# Reading a nanobody interface, replacement by replacement

The target is a DUF664 domain-containing protein from Glutamicibacter, possibly just one domain of it: MHTEIPDLLDALGDSRSLLREAYVDLDEQGFTHRPHPGGPSLQDPLRLAIELELGWCALITHGERAQDTQPSVATASSLTAALQQYALVAAATDALISSLTVFDRRLSVPPTPWTPPGSTWSLRRVIAHLITQTAFQAGQAQTLRAGLAAAASGS

The starting binder is a nanobody (VHH): QVQLVESGGGSVQAGGSLRLSCAASGNTSDVLVFGWFRQGPGKEREGVASILSRNGYTYYTDSVKGRFTISQDNAKNTIYLQMNSLKPEDTAMYFCAGLSLSGIDGRGIYGKIYWGRGTQVTVSS

Co-folded model of the target and the binder:
């Protein structure tokens, strides 16, 4: 067992906490509000974080079956339901990663603009990717949340 | 296509024990994780414990560690929550939940979340 895996999972947990902070004391109107036509609401960063972890759970569990597919979940009916979805998906991710006994295992990954077809990642690279992408969504969510506060003050 | 039915709730004095059961039926082979959630009076629903279906690995929220144990019986498709050393603050409606990775909706793997109806646990002082 590689000693860095617990530290990386802790860092992933930190990034999830940063995301969740954007939703503290948020009501349903704030959750669904779109300040700009065609732009995001606070629903979007949370949904994307859920789908990120769901996709990697699928890839780890089913291997190459996850390539060329977009993971999704049913749209949550409320902020509370979305947070419950996130808690369950996060628990699944942590349990799945923690249960692996071969930590240098290479996983075939979907191609991206900087990841050519046929690329593989180590488990540590997958966890690092989860950290960076979750932190990105946390930043987007906190910016959207700050915009709600600014709009309320300026009226 | 997965149905979850909880049982085993009831009233008990503080310090007592209860075991909740969650009978799973339908296409349960695609379920990745089962979890127990609870919702107390005037509170939001919170996660309590979860178990990874394929290998039995478990997670617990801090408030129940050492007191609650989640387990599964694959032969019966049943998930259990053994609750020991119960406290009045454990009073809640308890829900079984499952996350499956199944089906392609158009061109992708689709996550589905299933909830049971809940079973009431009441802990009196």
């Amino acid at each position: 067992m590689h000693t860095e895996i617990p530290d990386l999972l802790d860092a992933l947990g930190d990034s999830r906490s940063l995301l969740r902070e954007a939703y503290v004391d948020l009501d349903e109107q704030g959750f669904t509000h779109r300040p700009h036509p065609g732009g995001p609401s606070l629903q979007d960063p949370l949904r994307l974080a859920i789908e990120l972890e769901l996709g990697w759970c699928a890839l780890i569990t089913h291997g190459e079956r996850a390539q060329d597919t977009q993971p999704s979940v049913a749209t949550a009916s409320s902020l509370t339901a979305a947070l419950q979805q996130y808690a369950l998906v996060a628990a699944a991710t942590d349990a799945l990663i923690s249960s692996l006994t071969v930590f240098d295992r290479r996983l075939s990954v979907p191609p991206t603009p900087w990841t050519p077809p046929g690329s593989t990642w180590s488990l540590r690279r997958v966890i690092a990717h989860l950290i960076t992408q979750t932190a990105f969504q946390a930043g987007q969510a906190q910016t959207l949340r700050a915009g709600l506060a600014a709009a309320a003050s300026g009226s | 296509q997965v149905q979850l039915v909880e049982s085993g709730g009831g009233s008990v004095q503080a310090g007592g024990s209860l075991r909740l059961s969650c009978a799973a039926s339908g296409n349960t082979s695609d379920v990745l994780v089962f979890g127990w959630f609870r919702q107390g009076p005037g509170k939001e629903r919170e996660g309590v414990a979860s178990i990874l279906s394929r290998n039995g690995y478990t997670y617990y929220t801090d408030s129940v560690k050492g007191r609650f144990t989640i387990s599964q019986d694959n032969a019966k498709n049943t998930i259990y929550l053994q609750m020991n050393s119960l406290k009045p603050e454990d009073t809640a409606m308890y829900f079984c939940a499952g996350l499956s990775l199944s089906g392609i909706d158009g061109r992708g793997i689709y996550g589905k979340i299933y909830w049971g109806r809940g079973t009431q646990v009441t802990v009196s002082s």

The site is largely helical. Target L54, A58, L88, A92, A95 and L96 offer a nonpolar surface to the binder's CDR loops and framework, while a target strand around S72 runs beside CDR3. Residues are numbered sequentially along each chain, with no antibody numbering scheme.

All structures and binding effects here are computed predictions, not measurements. Each variant is built from and compared with the incumbent, the best design so far.

## Y57I

Should we expect Y57I to boost binding?

Result: No, a decline is predicted. In CDR2, binder Y57 rests against target S98 and S99. With isoleucine the complex cannot be modelled confidently, perhaps because the shorter side chain cannot cover those serines.

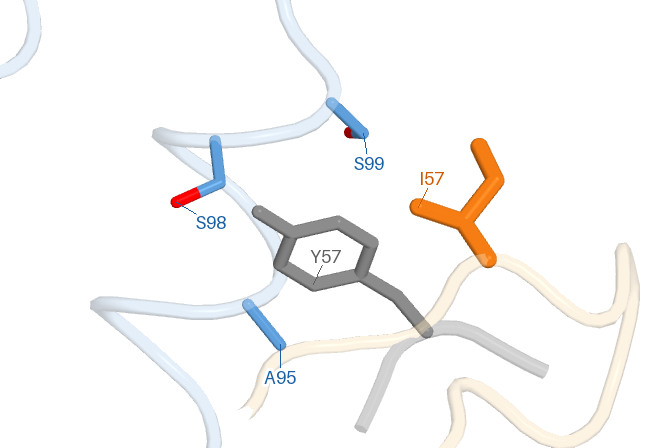
Y57I beside target A95, S98 and S99, with the old side chain gray, the new one orange and the target's residues blue. Each close-up shows one of several predicted models, with close polar atoms joined by dashes; the discussion ignores those that don't recur across predictions.

## V33T

Is V33T likely to hurt the interaction?

Result: Yes, it is predicted to. Binder V33, in CDR1, touches target A92, and the variant has no dependable placement. Threonine is about valine's size, so the likely problem is a hydroxyl facing a nonpolar surface.

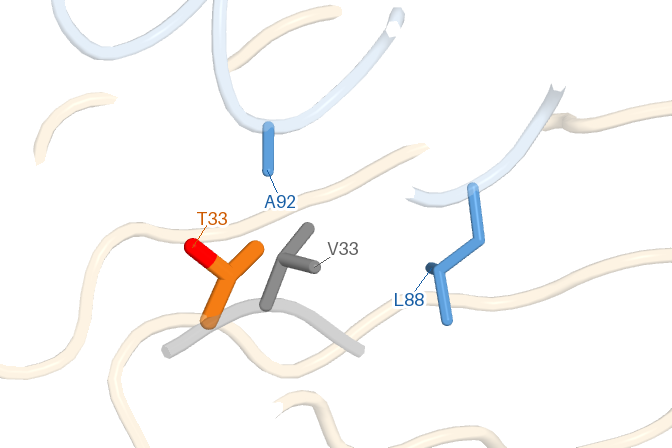
V33T with target L88 and A92.

## G108R and Y110I

Which better describes the variant with G108R and Y110I in the model: a stronger binder or a weaker one?

Result: A stronger one, by prediction. In CDR3, binder R108 only grazes target T69 and Q70, as glycine did, and now also S72. Binder Y110 lay along target S72, V73 and A74 and hydrogen-bonded to the A74 backbone, whereas I110 merely brushes S72.

Meanwhile, binder I109 gains a backbone hydrogen bond with target Q70. Better pairing with the strand may outweigh the lost contacts, though neither replacement can be credited alone. Both enter the incumbent.

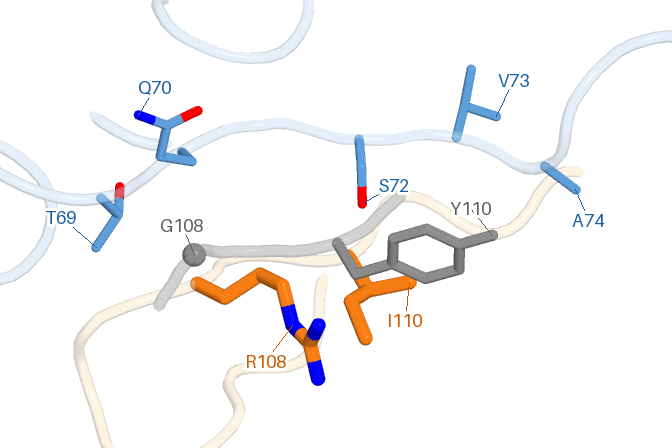
G108R and Y110I along target T69, Q70, S72, V73 and A74.

## L32Y and L52S

Is the variant with L32Y and L52S predicted to bind more weakly or more strongly?

Result: Much more weakly, by prediction, and its position on the target is uncertain. Binder L32 (CDR1) and L52 (CDR2) both meet target L96, and L32 also reaches target T61. Tyrosine may crowd this patch, or serine may leave it uncovered.

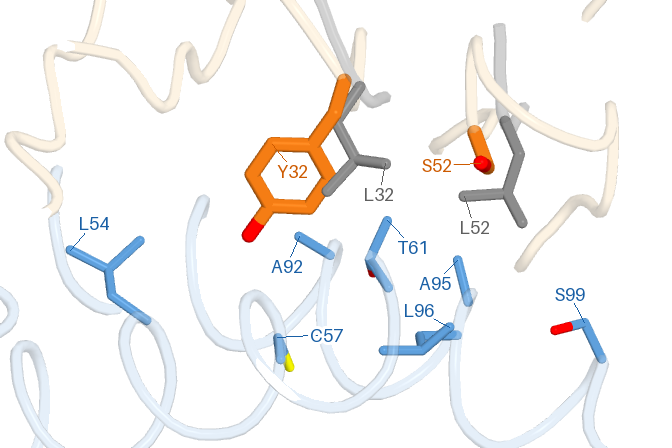
L32Y and L52S near target T61, A95 and L96.

## Y57R

Is Y57R expected to increase affinity?

Result: No, a large decrease is expected, with no trustworthy model of the complex. In the incumbent, binder Y57 lies against target S98 and S99 and hydrogen-bonds to the S98 backbone. Arginine can donate such bonds, but its flexible, charged side chain seems a poor substitute for the ring.

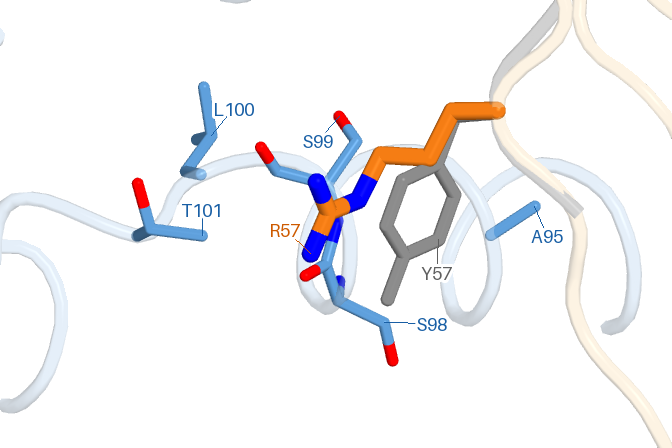
Y57R, laid onto the earlier design's pose, near target S98, S99 and T101.

## L101M

Does L101M weaken or strengthen the modelled association?

Result: It weakens it in the model. Binder L101, in CDR3, contacts target L54 and A58. Methionine keeps both and adds target C57, but binder L32 loses target L96. A longer side chain may gain one contact while unsettling its neighbors.

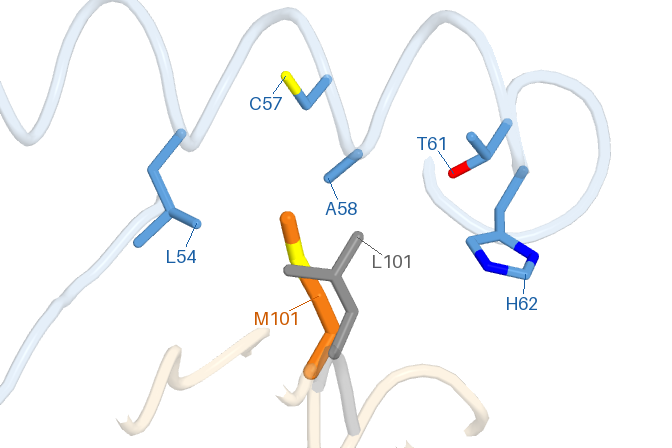
L101M with target L54, C57 and A58.

## L99F

Should we expect L99F to boost binding?

Result: No, expect a steep decline. Binder L99, in CDR3, nestles against target L54 and L88, and the variant cannot be placed reliably. Phenylalanine is nonpolar too, but its rigid ring probably fits badly between these leucines.

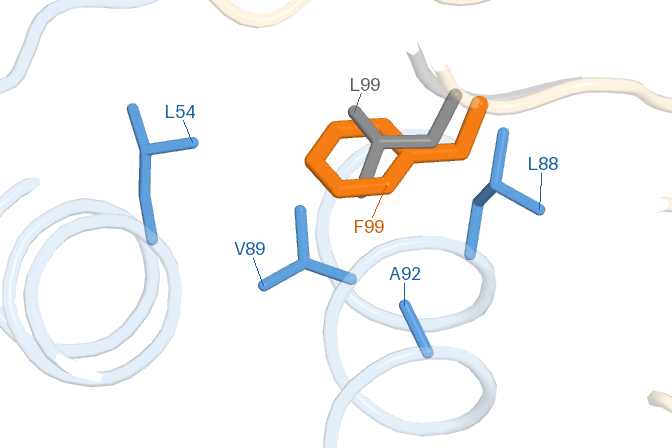
L99F among target L54, L88, V89 and A92.

## G111M

Is G111M likely to hurt the interaction?

Result: Yes, it is expected to hurt a great deal, leaving no convincing bound arrangement. Binder G111, in CDR3, makes a backbone hydrogen bond with target S72. That close approach may depend on glycine's lack of a side chain or its unusual backbone freedom.

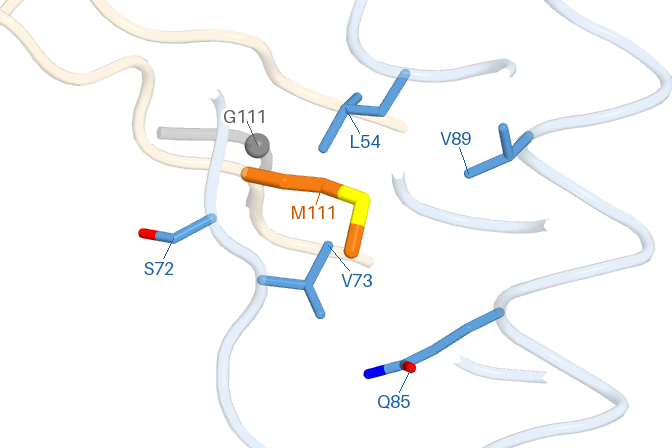
G111M near target L54, S72 and V73.

## R107D

Is the R107D variant predicted to be a stronger binder than the incumbent, or a weaker one?

Result: A weaker one, as modelled. Binder R107, in CDR3, forms a salt bridge with target D68 and a backbone hydrogen bond with target Q70. Aspartate loses both and only skims target D68, T69 and Q70. Binder I109 also loses its bond to Q70, so charge repulsion may be pushing the loop off the strand.

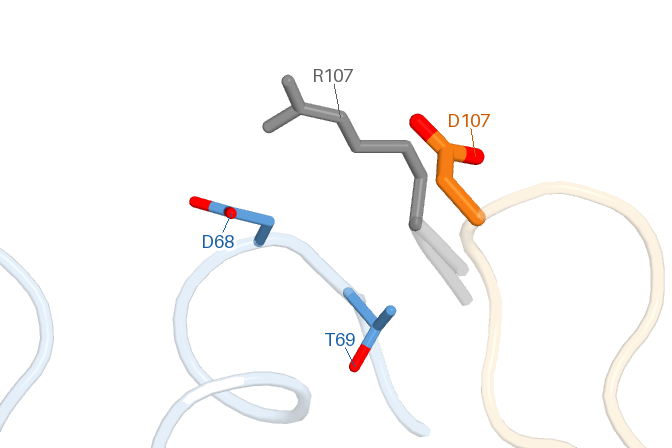
R107D beside target D68 and T69.

## Y57F and I109A

Would the variant with Y57F and I109A be expected to bind more weakly or more strongly?

Result: Far more weakly, as computed, and no clear binding mode emerges. Phenylalanine lacks the hydroxyl that binder Y57 can offer the target S98 backbone. Alanine removes most of binder I109, which covers target A58 and T69 while its backbone pairs with target Q70 and S72. Either loss could be responsible.

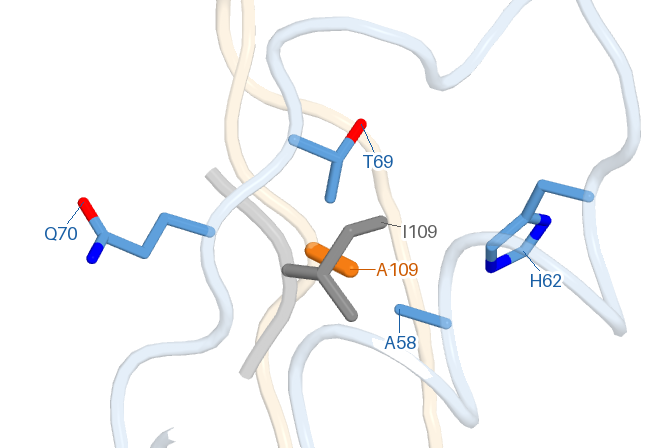
I109A with target A58, H62, T69 and Q70.

## A97M

Is A97M expected to increase affinity?

Result: No, a sharp drop is expected, and the modelled complex becomes unreliable. Binder A97, at the base of CDR3, already touches target L88 with just a methyl group. There is probably no room for methionine.

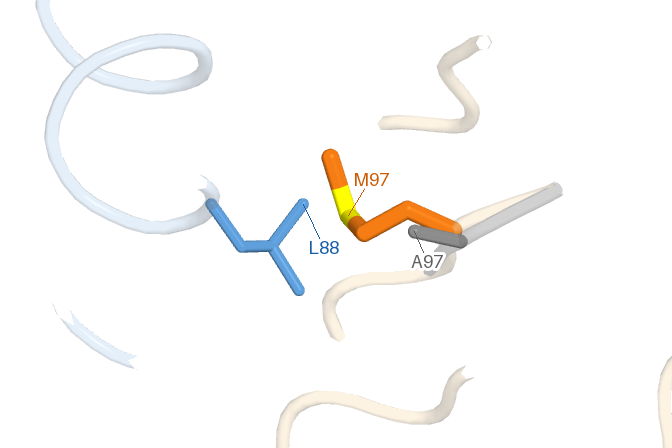
A97M, laid onto the earlier design's pose, beside target L88.

## A97P and I109W

Do A97P and I109W together weaken or strengthen the computed association?

Result: They are predicted to weaken it. At binder position 97, compact proline keeps the contact with target L88. Binder W109 keeps target A58 and reaches target H62 and E64, but gives up T69 and the backbone bonds to Q70 and S72. The lost pairing is a plausible cause, though proline may contribute.

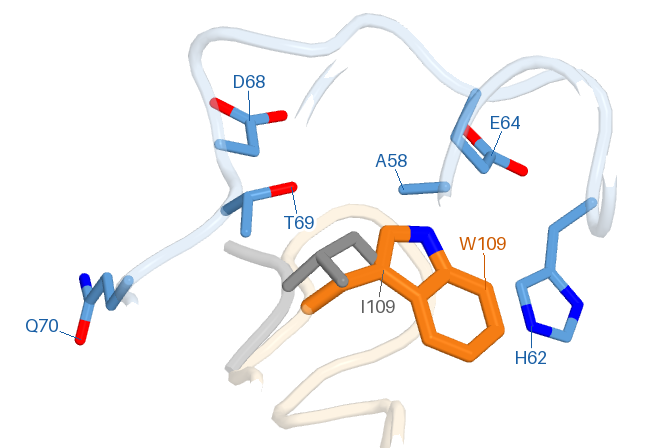
I109W near target A58, H62, E64, T69 and Q70.

## L99M

Should we expect L99M to boost binding?

Result: No, expect a decline. Binder M99 retains leucine's contacts with target L54 and L88 and adds target V89, so the contacts do not explain the loss. Alongside L99F, it suggests that leucine's particular shape matters.

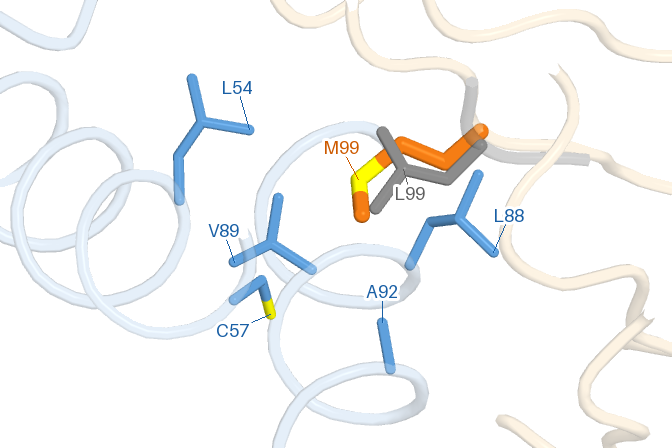
L99M among target L54, L88 and V89.

## Y59F and G111R

Are Y59F and G111R likely to hurt the interaction?

Result: Yes, severely, by prediction, and the binder's placement is in doubt. Binder Y59, in CDR2, lies over target D94, A95 and S98, and phenylalanine keeps its ring. Arginine adds bulk where binder G111 meets target S72. Given G111M, that may suffice, leaving the effect of Y59F unknown.

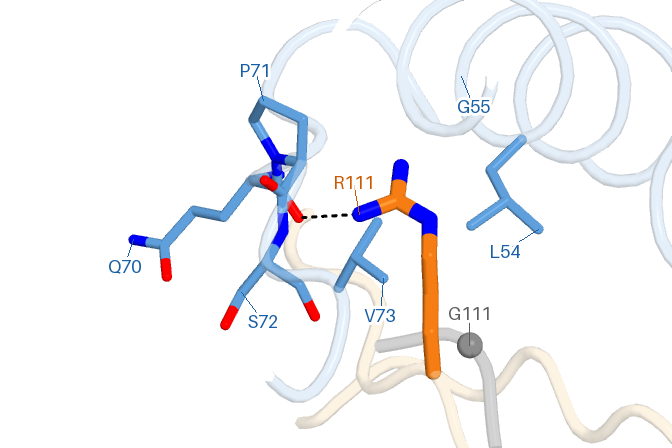
G111R near target Q70, P71, S72 and V73.

## Y57W and L99D

Which better describes the variant with Y57W and L99D, as modelled: a stronger binder or a weaker one?

Result: A much weaker one is predicted, without a credible bound structure. Aspartate at binder position 99 would bury a charge against target L54 and L88, which is usually costly. Tryptophan also changes the ring that binder Y57 presents to target S98 and S99, so the two effects cannot be separated.

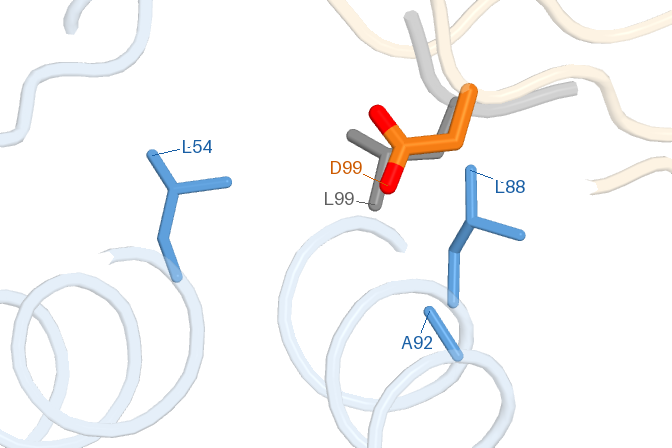
L99D, laid onto the earlier design's pose, with target L54, L88 and A92.

## D105G

Is the D105G variant predicted to bind more weakly or more strongly?

Result: Much more strongly, by prediction. Binder D105, in CDR3, has no lasting contact with the target, whereas G105 makes a backbone hydrogen bond with target R65. Glycine probably lets the loop bend into a shape that aspartate disfavors. D105G joins the incumbent.

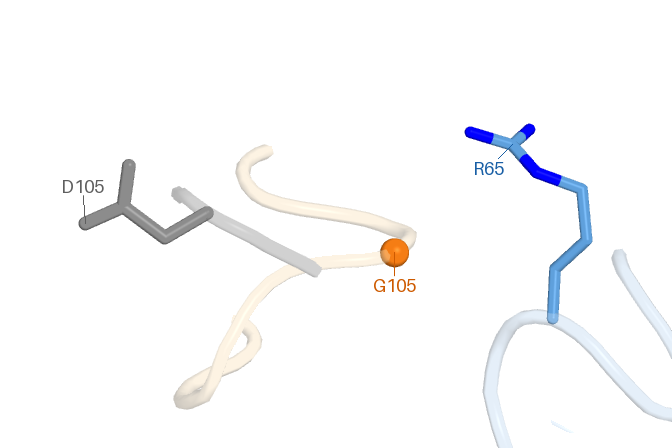
D105G beside target R65, with the old binder laid onto the new pose.

## I109M and I113L

Are I109M and I113L expected to increase affinity?

Result: No, a large decrease is expected. Binder M109 gains target H62 and P71 but loses A66 and the backbone bond to Q70. Binder L113, also in CDR3, keeps target Q85 and L88 and adds V73.

Elsewhere, binder I104 loses target H62 and R65, and binder Y59 loses target S98. One or both replacements seem to shift how the binder sits.

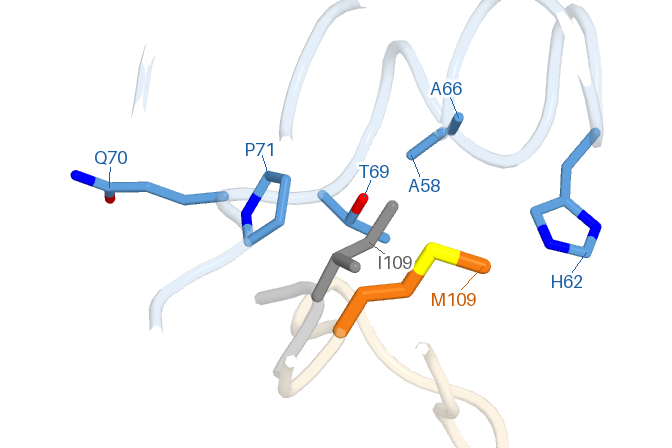
I109M among target A58, H62, A66, Q70 and P71.

## I113A

Does I113A weaken or strengthen the predicted association?

Result: It strengthens it in the model. Binder I113 presses against target Q85 and L88, which alanine scarcely reaches. Yet binder L101 gains target C57, and framework W115 gains target L88. Trimming this side chain may let its neighbors settle closer, and I113A is kept.

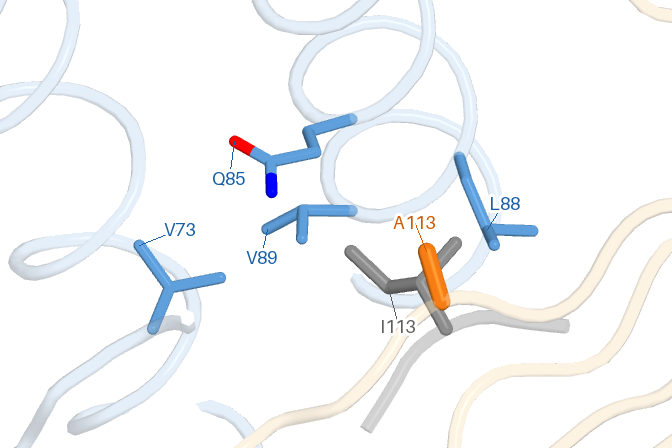
I113A near target V73, Q85, L88 and V89.

## What this target wants

The best design carries D105G, G108R, Y110I and I113A. It is predicted to bind far better than the start, with a confidently modelled interface: QVQLVESGGGSVQAGGSLRLSCAASGNTSDVLVFGWFRQGPGKEREGVASILSRNGYTYYTDSVKGRFTISQDNAKNTIYLQMNSLKPEDTAMYFCAGLSLSGIGGRRIIGKAYWGRGTQVTVSS

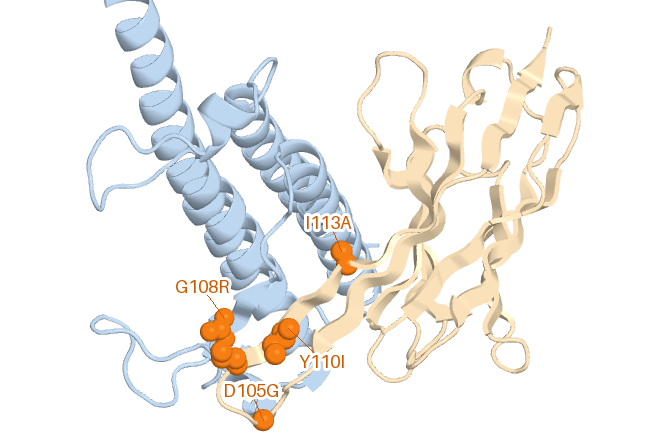
The whole final complex, with the target pale blue, the binder pale orange and side chains that differ from the start as orange spheres.

The predictions favor a closely fitted nonpolar center: leucine at binder positions 99 and 101 against target L54, small A97 against target L88, and V33 against target A92. Binder L32 and L52 cover target L96, while framework F37 and W115 meet target L88. At the edge, binder Y59 lies beside Y57, whose ring and hydrogen bond appear to suit target S98.

They also favor backbone pairing, with binder G105 bonded to target R65, and binder R107, I109 and G111 bonded to target Q70 and S72. That argues for glycine at binder positions 105 and 111, arginine over aspartate at 107, and a small side chain at 113. Isoleucine looks safest at 109, although it is only ever replaced alongside another residue.

The changes to avoid, by these predictions, are extra bulk or polarity in the nonpolar center and anything that pulls CDR3 off the target strand, even when the new side chain touches more of the target.